Mutating a minibinder against RNA pyrophosphohydrolase

The target is RNA pyrophosphohydrolase from Alphaproteobacteria.

Target sequence: MPNKNLYRPNVGIVIFNSDKKIWCGKRIDVKTKDAWQLPQGGIDHDETALQAAIREAYEETGIKSIKNIYSINEWIKYELPTSIAKSKWNGKFIGQMQKWFLFYFYGNDDEINININNQAEFSEWKWELDTNIQDNVTKFRKNVYKKVFKKFNKIIKNFS

Starting binder sequence: MTELEKLVEEYKKAKQQAKENRGGPNFEEKAKNKFDAMLKAIKVGYEVLSDKEYEDFSLKVFLK

Here is the predicted structure of the unmutated complex.
């Protein structure tokens, strides 16, 4: 059973700074108070997952000064309601499968630009505690974020 | 076709044009067109959809 074709390839991005806080952005298209999320995006067929993560980090946050510290080896899957998935992907996918990358930000906050090349997808950004990010993310992402931070938190805390 | 449906189609077209021009001399203009189309769709979506309908619409149209 080729279930791999049912999930669209995507990357998720955790960027932490020297204070061990996590970059998150508030989506422009959501006005609820809890619209904060981590950067993410699809993997193009002409790039690796790591290349996609670096590209998406730049496109969404303006950040280039990152070092890849770790990545989760397995794909983490999530699904959308059937009607939404059918409309969005013409029935091709039921959800997304995400490779998650951990990056250390060694630059200056001046580098951060959520309006890079007029491509804003976020209206605000902040460095935030991982627990607050998990508590305030939308329902369908909560399980994914819990799994991701379970794997990354020790690495972040011990980073020097 | 509703006003919102037309705006979503304009956004999808602008998004594709920006993607096709990534790294090229026309990219800034195409990206601005995408952004403007996105804001128009968000505004009208908020005006004409219930909160629940808008949440589904936002996932359908804007989730990367």
């Amino acid at each position: 059973m080729p279930n791999k074709n049912l999930y669209r390839p995507n990357v998720g991005i955790v960027i932490f700074n020297s204070d061990k806080k996590i970059w998150c952005g508030k989506r422009i298209d959501v006005k609820t108070k809890d619209a904060w999320q981590l950067p993410q995006g699809g993997i193009d067929h002409d790039e690796t997952a790591l290349q996609a993560a670096i590209r998406e980090a730049y496109e969404e946050t303006g950040i280039k000064s990152i070092k890849n510290i770790y990545s989760i080896n397995e794909w983490i899957k999530y699904e959308l309601p059937t009607s939404i998935a059918k409309s969005k992907w013409n029935g091709k996918f039921i959800g997304q499968m995400q490779k998650w990358f951990l990056f250390y930000f060694y630059g200056n906050d001046d580098e951060i630009n959520i309006n890079i090349n007029n491509q804003a997808e976020f209206s605000e950004w902040k460095w935030e505690l991982d627990t607050n990010i998990q508590d305030n993310v939308t329902k369908f992402r909560k399980n994914v974020y819990k799994k991701v931070f379970k794997k990354f938190n020790k690495i972040i805390k011990n980073f020097s | 076709m509703t006003e919102l449906e037309k705006l979503v189609e304009e956004y999808k077209k602008a998004k594709q044009q920006a993607k096709e021009n990534r790294g090229g001399p026309n990219f800034e203009e195409k990206a601005k067109n995408k952004f403007d189309a996105m804001l128009k769709a968000i505004k009208v979506g908020y005006e004409v959809l219930s909160d629940k309908e808008y949440e589904d619409f936002s996932l359908k149209v804007f989730l990367k």

All structures and changes in binding described here are predicted by computation, not measured.

The first design, containing p.Ala31Ser/p.Phe35Arg in helix 2, is predicted to bind more tightly than the starting sequence. Ser31, like the alanine, only grazes the target loop from Asn117 to Gln119. Arg35 keeps the phenylalanine's contact with target Ala120 and also reaches Asn118. A long polar side chain may suit this loop better than an aromatic ring, but contacts also shift elsewhere and neither mutation is tested alone. This design becomes the parent sequence, the one on which further mutations are made.

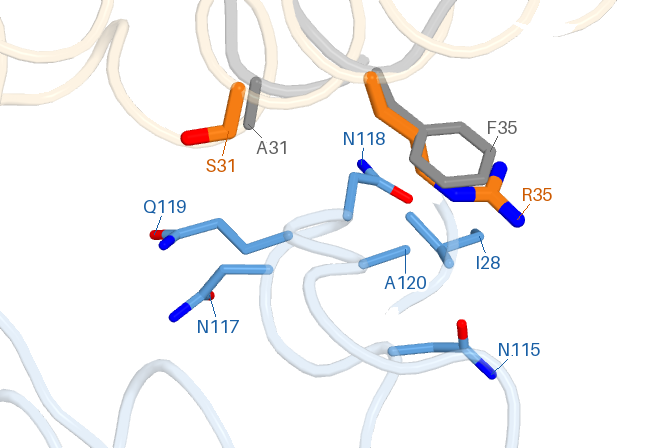
The p.Ala31Ser/p.Phe35Arg sites near target Asn117 to Ala120, with old side chains gray, new ones orange and target residues blue. These views use one predicted model apiece and draw its polar contacts as dashes; the text counts only contacts that most of the models share.

Next comes p.Ser31Leu/p.Ile42Lys, and predicted binding worsens greatly. No reliable bound structure emerges. In the parent sequence, Ile42 of helix 2 rests against target Ile28 and Asp29. Lysine may spoil that packing, or Leu31 may crowd the target loop around Asn118; the two effects cannot be separated. Both mutations are dropped.

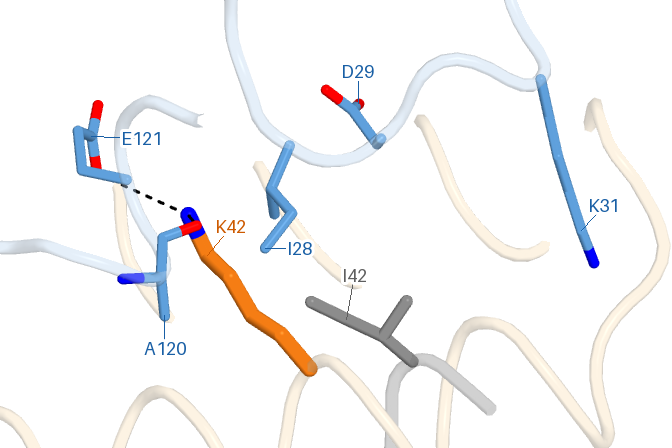
The p.Ile42Lys site with target Ile28, Asp29 and Lys31.

With p.Phe27Tyr, predicted binding is essentially unchanged from the parent sequence. This helix 2 ring lies against target Asn117 in either form, while packing on Gln119 gives way to a hydrogen bond. The new bond may only repay the cost of taking the hydroxyl out of water. Phe27 stays.

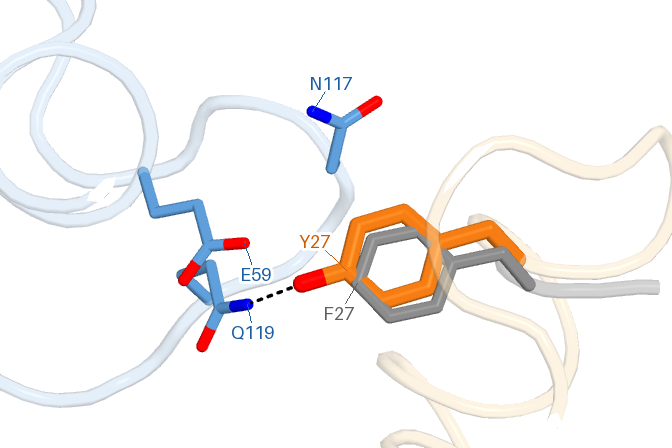
The p.Phe27Tyr site with target Asn117 and Gln119.

A binder carrying p.Phe27Gln/p.Lys64Arg is expected to perform like the parent sequence. Gln27 loses most of the ring's packing. At the binder's C terminus, Lys64 forms salt bridges with target Glu56 and Glu60, whereas Arg64 pairs with Glu60 and Glu121, so a positive charge still sits among acids. The mutations may each be neutral or may offset one another, and neither is kept.

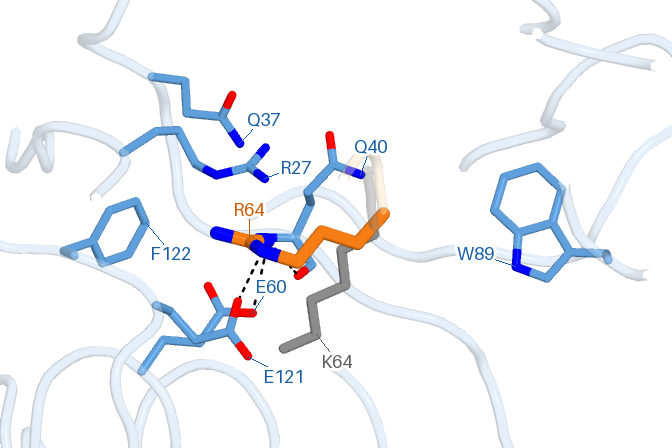
The p.Lys64Arg site with target Gln40, Glu60 and Glu121.

The p.Glu28Gly variant is modelled to engage the target about as strongly as the parent sequence does. Glu28, in helix 2, only brushes target Asn117 and Asn118, and glycine makes a backbone hydrogen bond to Asn118. The side chain apparently contributes little, and the mutation is not adopted.

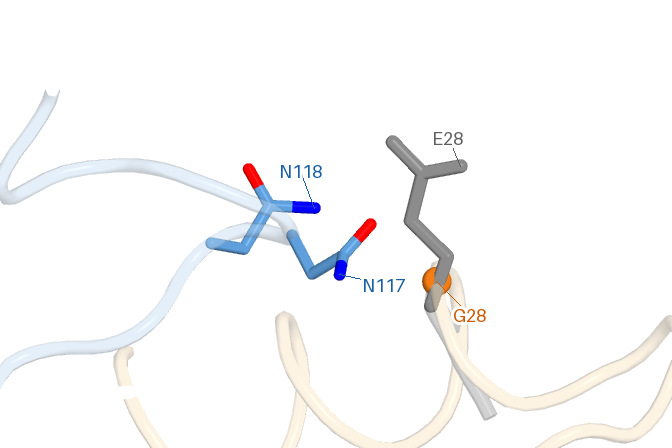
The p.Glu28Gly site with target Asn117 and Asn118.

Introduced into helix 2, p.Tyr46Arg is neutral for predicted binding. The tyrosine leans on target Lys31, while arginine instead donates a hydrogen bond to the backbone of target Ile28. One modest contact seems to replace another, and Tyr46 remains.

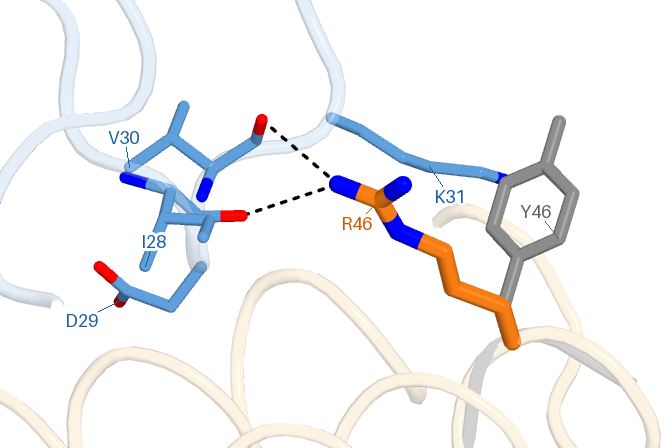
The p.Tyr46Arg site with target Ile28 to Lys31.

The sequence containing p.Lys60Phe/p.Lys64Arg is predicted to bind about as tightly as its parent. In helix 3, Lys60 lies along target Ser83, Ile84 and Ser87, whereas Phe60 meets Leu80, Ala85, Lys86 and Asn90. Arg64 trades the salt bridges to target Glu56 and Glu60 for one to Glu121 and approaches the similarly charged Arg27. Binder helix 1 gains packing on target Trp89, but backbone hydrogen bonds to target Lys88 disappear. Gains and losses appear to balance, and the pair is set aside.

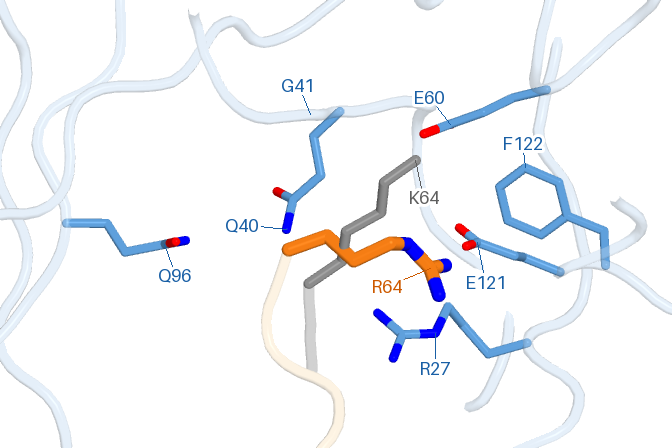
The p.Lys64Arg site with target Arg27, Gln40 and Glu121.

When the mutations are p.Met38Ile/p.Asp56Pro, predicted binding worsens sharply, and the binder cannot be placed with confidence. Met38 of helix 2 had covered target Ile28 and Asp29, while Asp56 hardly reached target Ser83 and Ile84. Proline lacks the amide hydrogen that a helix uses and could distort helix 3, although the branched isoleucine may also fit poorly. The parent sequence stands.

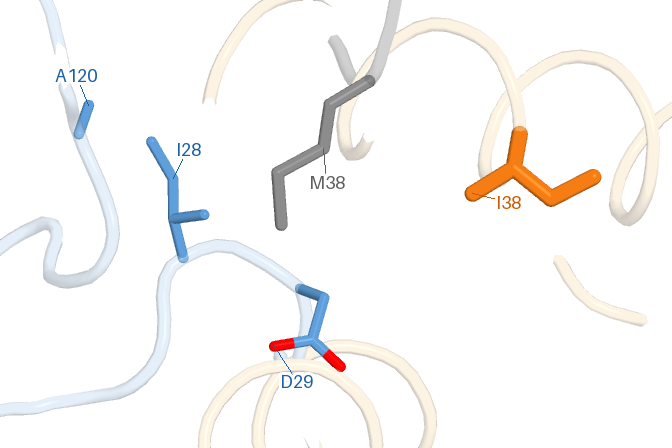
The p.Met38Ile site, overlaid on the parent pose, with target Ile28, Asp29 and Ala120.

With p.Tyr54Asn, predicted binding deteriorates severely, again leaving no dependable complex. Tyr54, in helix 3, both lies against target Asp29 and hydrogen bonds to its backbone. Asparagine is probably too short to do the same, and the ring may also support the binder's fold. Because this mutation is made alone, the loss can be assigned to position 54, which keeps its tyrosine.

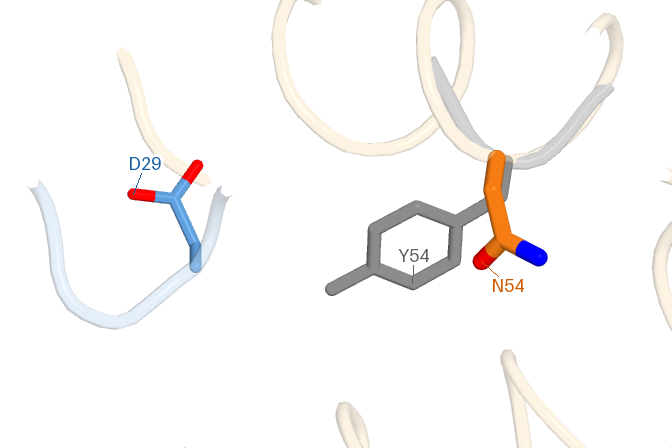
The p.Tyr54Asn site, overlaid on the parent pose, with target Asp29.

A binder carrying p.Ile42Leu is predicted to underperform the parent sequence. Leucine touches the same target residues, Ile28 and Asp29. Elsewhere, binder Met38 loses contact with Asp29 and binder Lys64 gains a salt bridge to target Glu121. These contacts do not clearly explain the loss, though the branching of isoleucine may fit the surface better. Ile42 is retained.

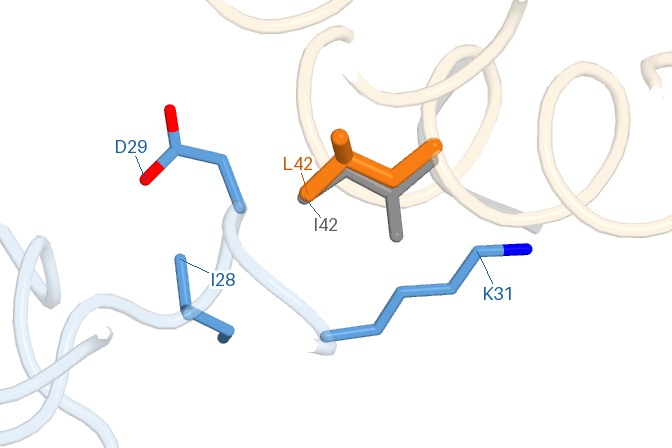
The p.Ile42Leu site with target Ile28, Asp29 and Lys31.

The p.Met38Lys variant is computed to engage the target more strongly than the parent sequence does. The side chain leaves target Ile28 and Asp29 for another loop, where it rests on Ala120, hydrogen bonds to that residue's backbone and forms a salt bridge with Glu121. Lysine offers a flexible chain like that of methionine, and its charged tip probably supplies the advantage. The mutation joins the parent sequence.

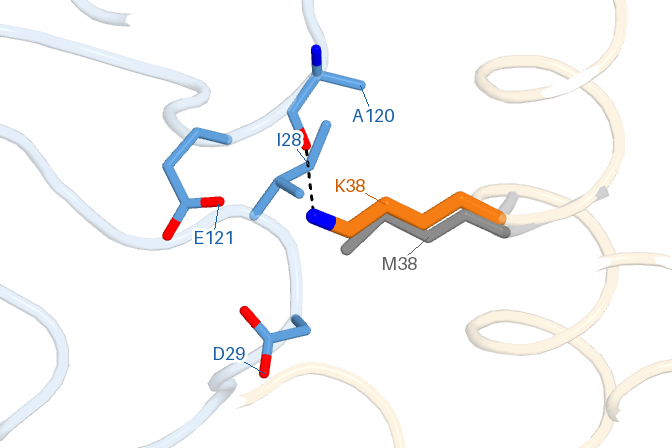
The p.Met38Lys site with target Ile28, Asp29, Ala120 and Glu121.

Introduced into this new parent sequence, p.Phe27Tyr is again neutral for predicted binding. Both rings sit against target Asn117, and this time the hydroxyl finds no steady partner on the target. Phenylalanine is left in place.

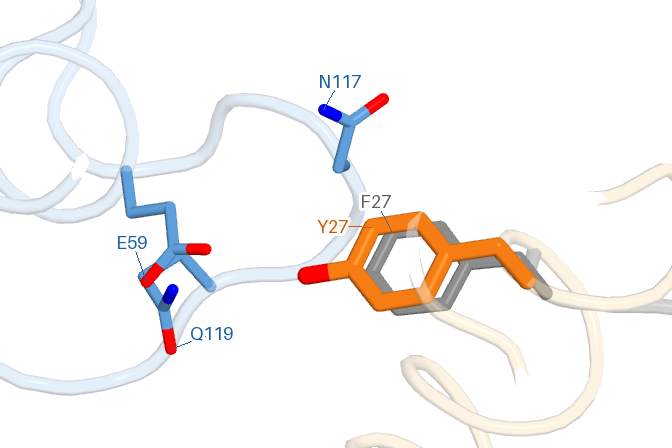
The p.Phe27Tyr site with target Glu59, Asn117 and Gln119.

The sequence containing p.Asp56Leu is expected to bind with much the same tightness. Leucine settles against target Ile84, which aspartate only skims, and binder Leu59 and Leu63 pick up contacts with target Pro81 and Lys88, respectively. The extra packing brings no evident benefit, perhaps because position 56 lies at the rim of the interface. Asp56 stays.

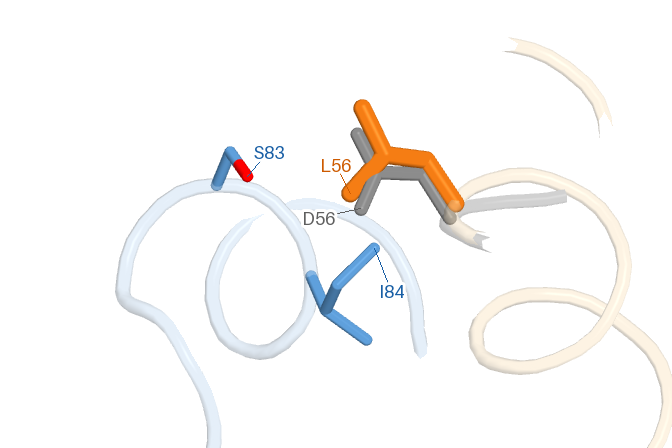
The p.Asp56Leu site with target Ser83 and Ile84.

The next mutation is p.Glu55Arg, and predicted binding improves. Glu55, in binder helix 3, has no lasting contact with the target, but arginine forms a salt bridge with target Asp34. Binder Tyr46 also gains a hydrogen bond to the backbone of target Lys31, and binder Leu63 packs against target Lys88. Reversing the charge plausibly recruits an acid that the binder had left unused. Arg55 is carried forward in the parent sequence.

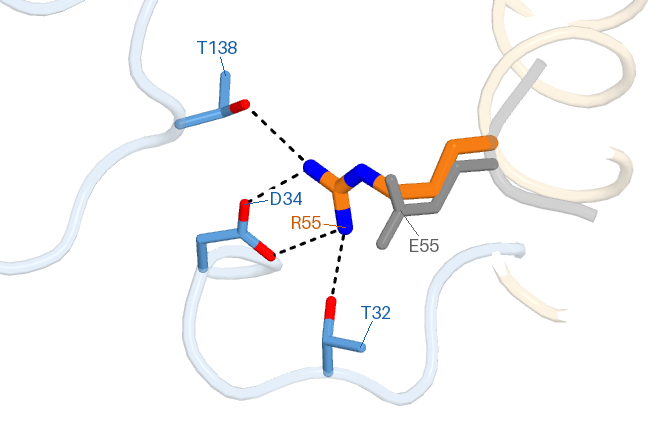
The p.Glu55Arg site with target Thr32, Asp34 and Thr138.

With p.Glu28Asp, predicted binding holds at about the level of the parent sequence. The backbone hydrogen bond that Glu28 now makes to target Asn118 is lost, as is the packing of binder Lys32 on that residue. As with glycine earlier, position 28 seems tolerant, and the glutamate is kept.

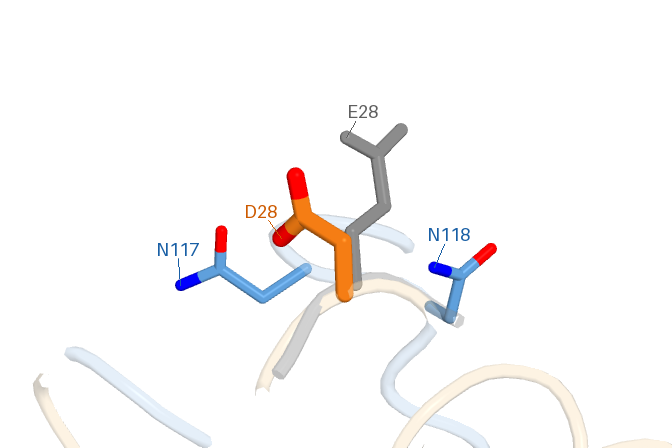
The p.Glu28Asp site with target Asn117 and Asn118.

A binder carrying p.Tyr54Glu/p.Leu59Pro is predicted to fall far short of the parent sequence, with no trustworthy bound arrangement. Glutamate would put a negative charge where the tyrosine met target Asp29. Proline would remove the leucine's hydrophobic contact with target Ile84 and Phe140 and could bend helix 3. Losing Tyr54 was already damaging alone, so the share due to proline is unknown. Both are discarded.

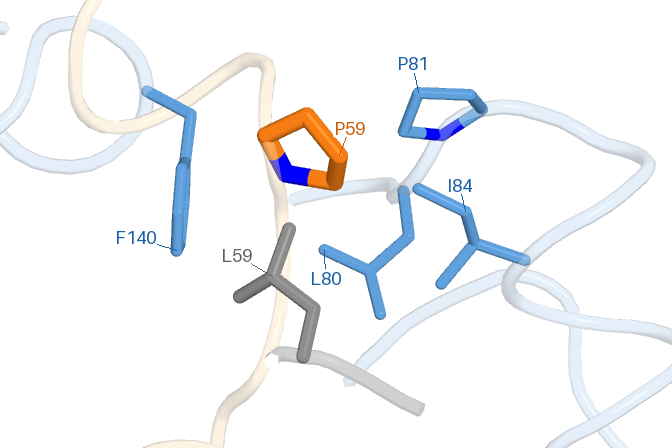
The p.Leu59Pro site, overlaid on the parent pose, with target Leu80, Pro81, Ile84 and Phe140.

The p.Ala41Leu/p.Leu63Ile variant is modelled to engage the target less strongly than the parent sequence does. Position 41, in helix 2, makes no stable target contact in either form. In the binder's tail, Ile63 keeps the contacts with target Leu80 and Lys88 and adds Tyr78, Phe140 and Arg141, while binder Lys60 loses target Ile84. The contacts alone do not account for the result; Leu41 may strain the binder, or Ile63 may shift the tail. Neither is kept.

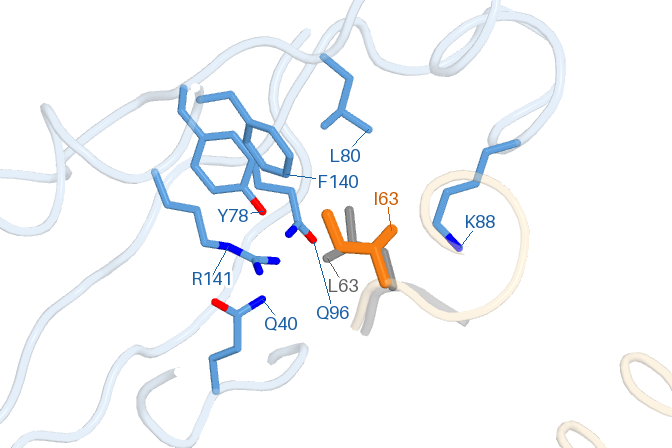
The p.Leu63Ile site with target Tyr78, Leu80, Lys88, Phe140 and Arg141.

Introduced into helix 3, p.Ser58Leu is a large setback for predicted binding. Serine hydrogen bonds to target Asp29, whereas leucine merely presses against Asp29 and Val30. Binder Ile42, Tyr46 and Lys32 also lose interactions with target Ile28, Lys31 and Asn118, respectively. The bulky nonpolar group probably deprives the carboxylate of a partner and displaces the surrounding loop. Ser58 remains.

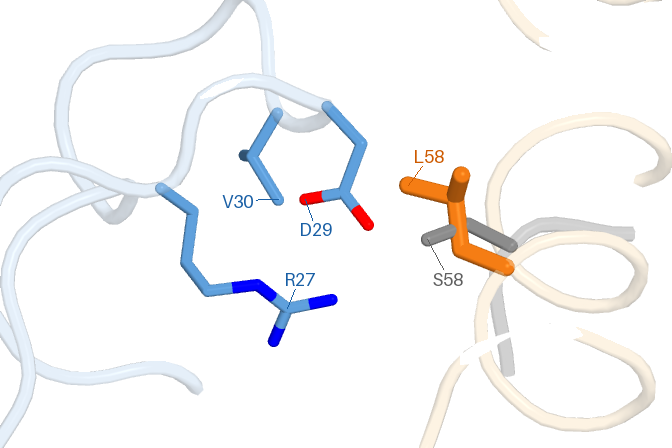
The p.Ser58Leu site with target Arg27, Asp29 and Val30.

The sequence containing p.Lys64Asp is predicted to bind more loosely. Aspartate gains a salt bridge with target Arg8, but it gives up those with Glu56 and Glu60 and brings its negative charge close to Glu56. Since both designs containing Arg64 held their ground, this site appears to prefer a positive side chain. Lys64 is retained.

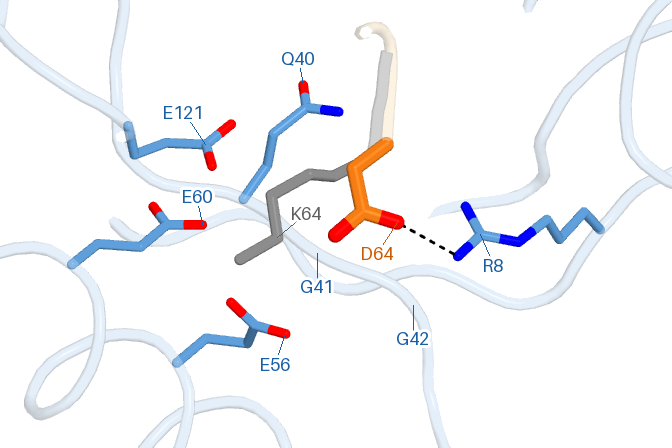
The p.Lys64Asp site with target Arg8, Gln40, Glu56 and Glu60.

The best design overall is p.Ala31Ser/p.Phe35Arg/p.Met38Lys/p.Glu55Arg. It is predicted to bind far better than the starting sequence, and its interface is modelled with confidence.

Final binder sequence: MTELEKLVEEYKKAKQQAKENRGGPNFEEKSKNKRDAKLKAIKVGYEVLSDKEYRDFSLKVFLK

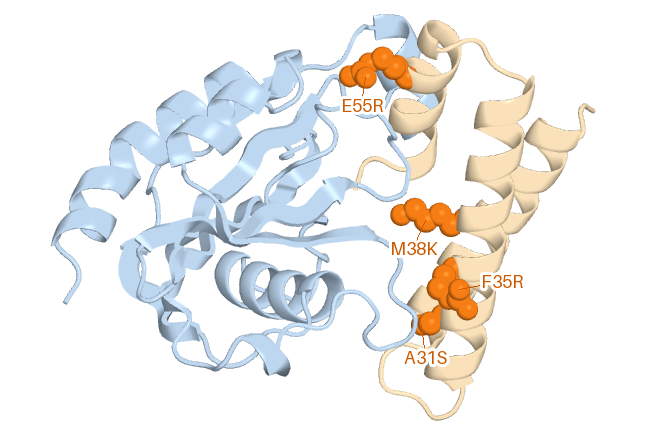
The final complex, with the target pale blue, the binder pale orange and side chains that differ from the start as orange spheres.

The predictions favor a binder that fits closely around target Ile28 and Asp29, using tyrosine at position 54, a small hydrogen-bonding serine at 58 and isoleucine in preference to leucine at 42. Around this center they favor long, positive side chains that reach the target's acids: Lys38 for Glu121, Arg55 for Asp34, and Lys64 for Glu56 and Glu60. Binder Ser31 and Arg35 are favored as a pair beside the target loop containing Asn118. Binder Leu59 and Leu63 cover the hydrophobic surface of target Leu80, Ile84 and Phe140, though neither is tested alone, and the salt bridges from binder Lys19 and Arg22 to target Asp44 are untested.

Binder positions 27, 28, 46 and 56 accept some substitutions without predicted gain, so an added contact is not enough in itself. The predictions argue against removing the ring at 54, placing nonpolar bulk at 58 or putting an acid at 64. Less certainly, because these changes appear only in paired mutations, they also argue against proline in helix 3 and the combinations of Leu31 with Lys42 and Leu41 with Ile63.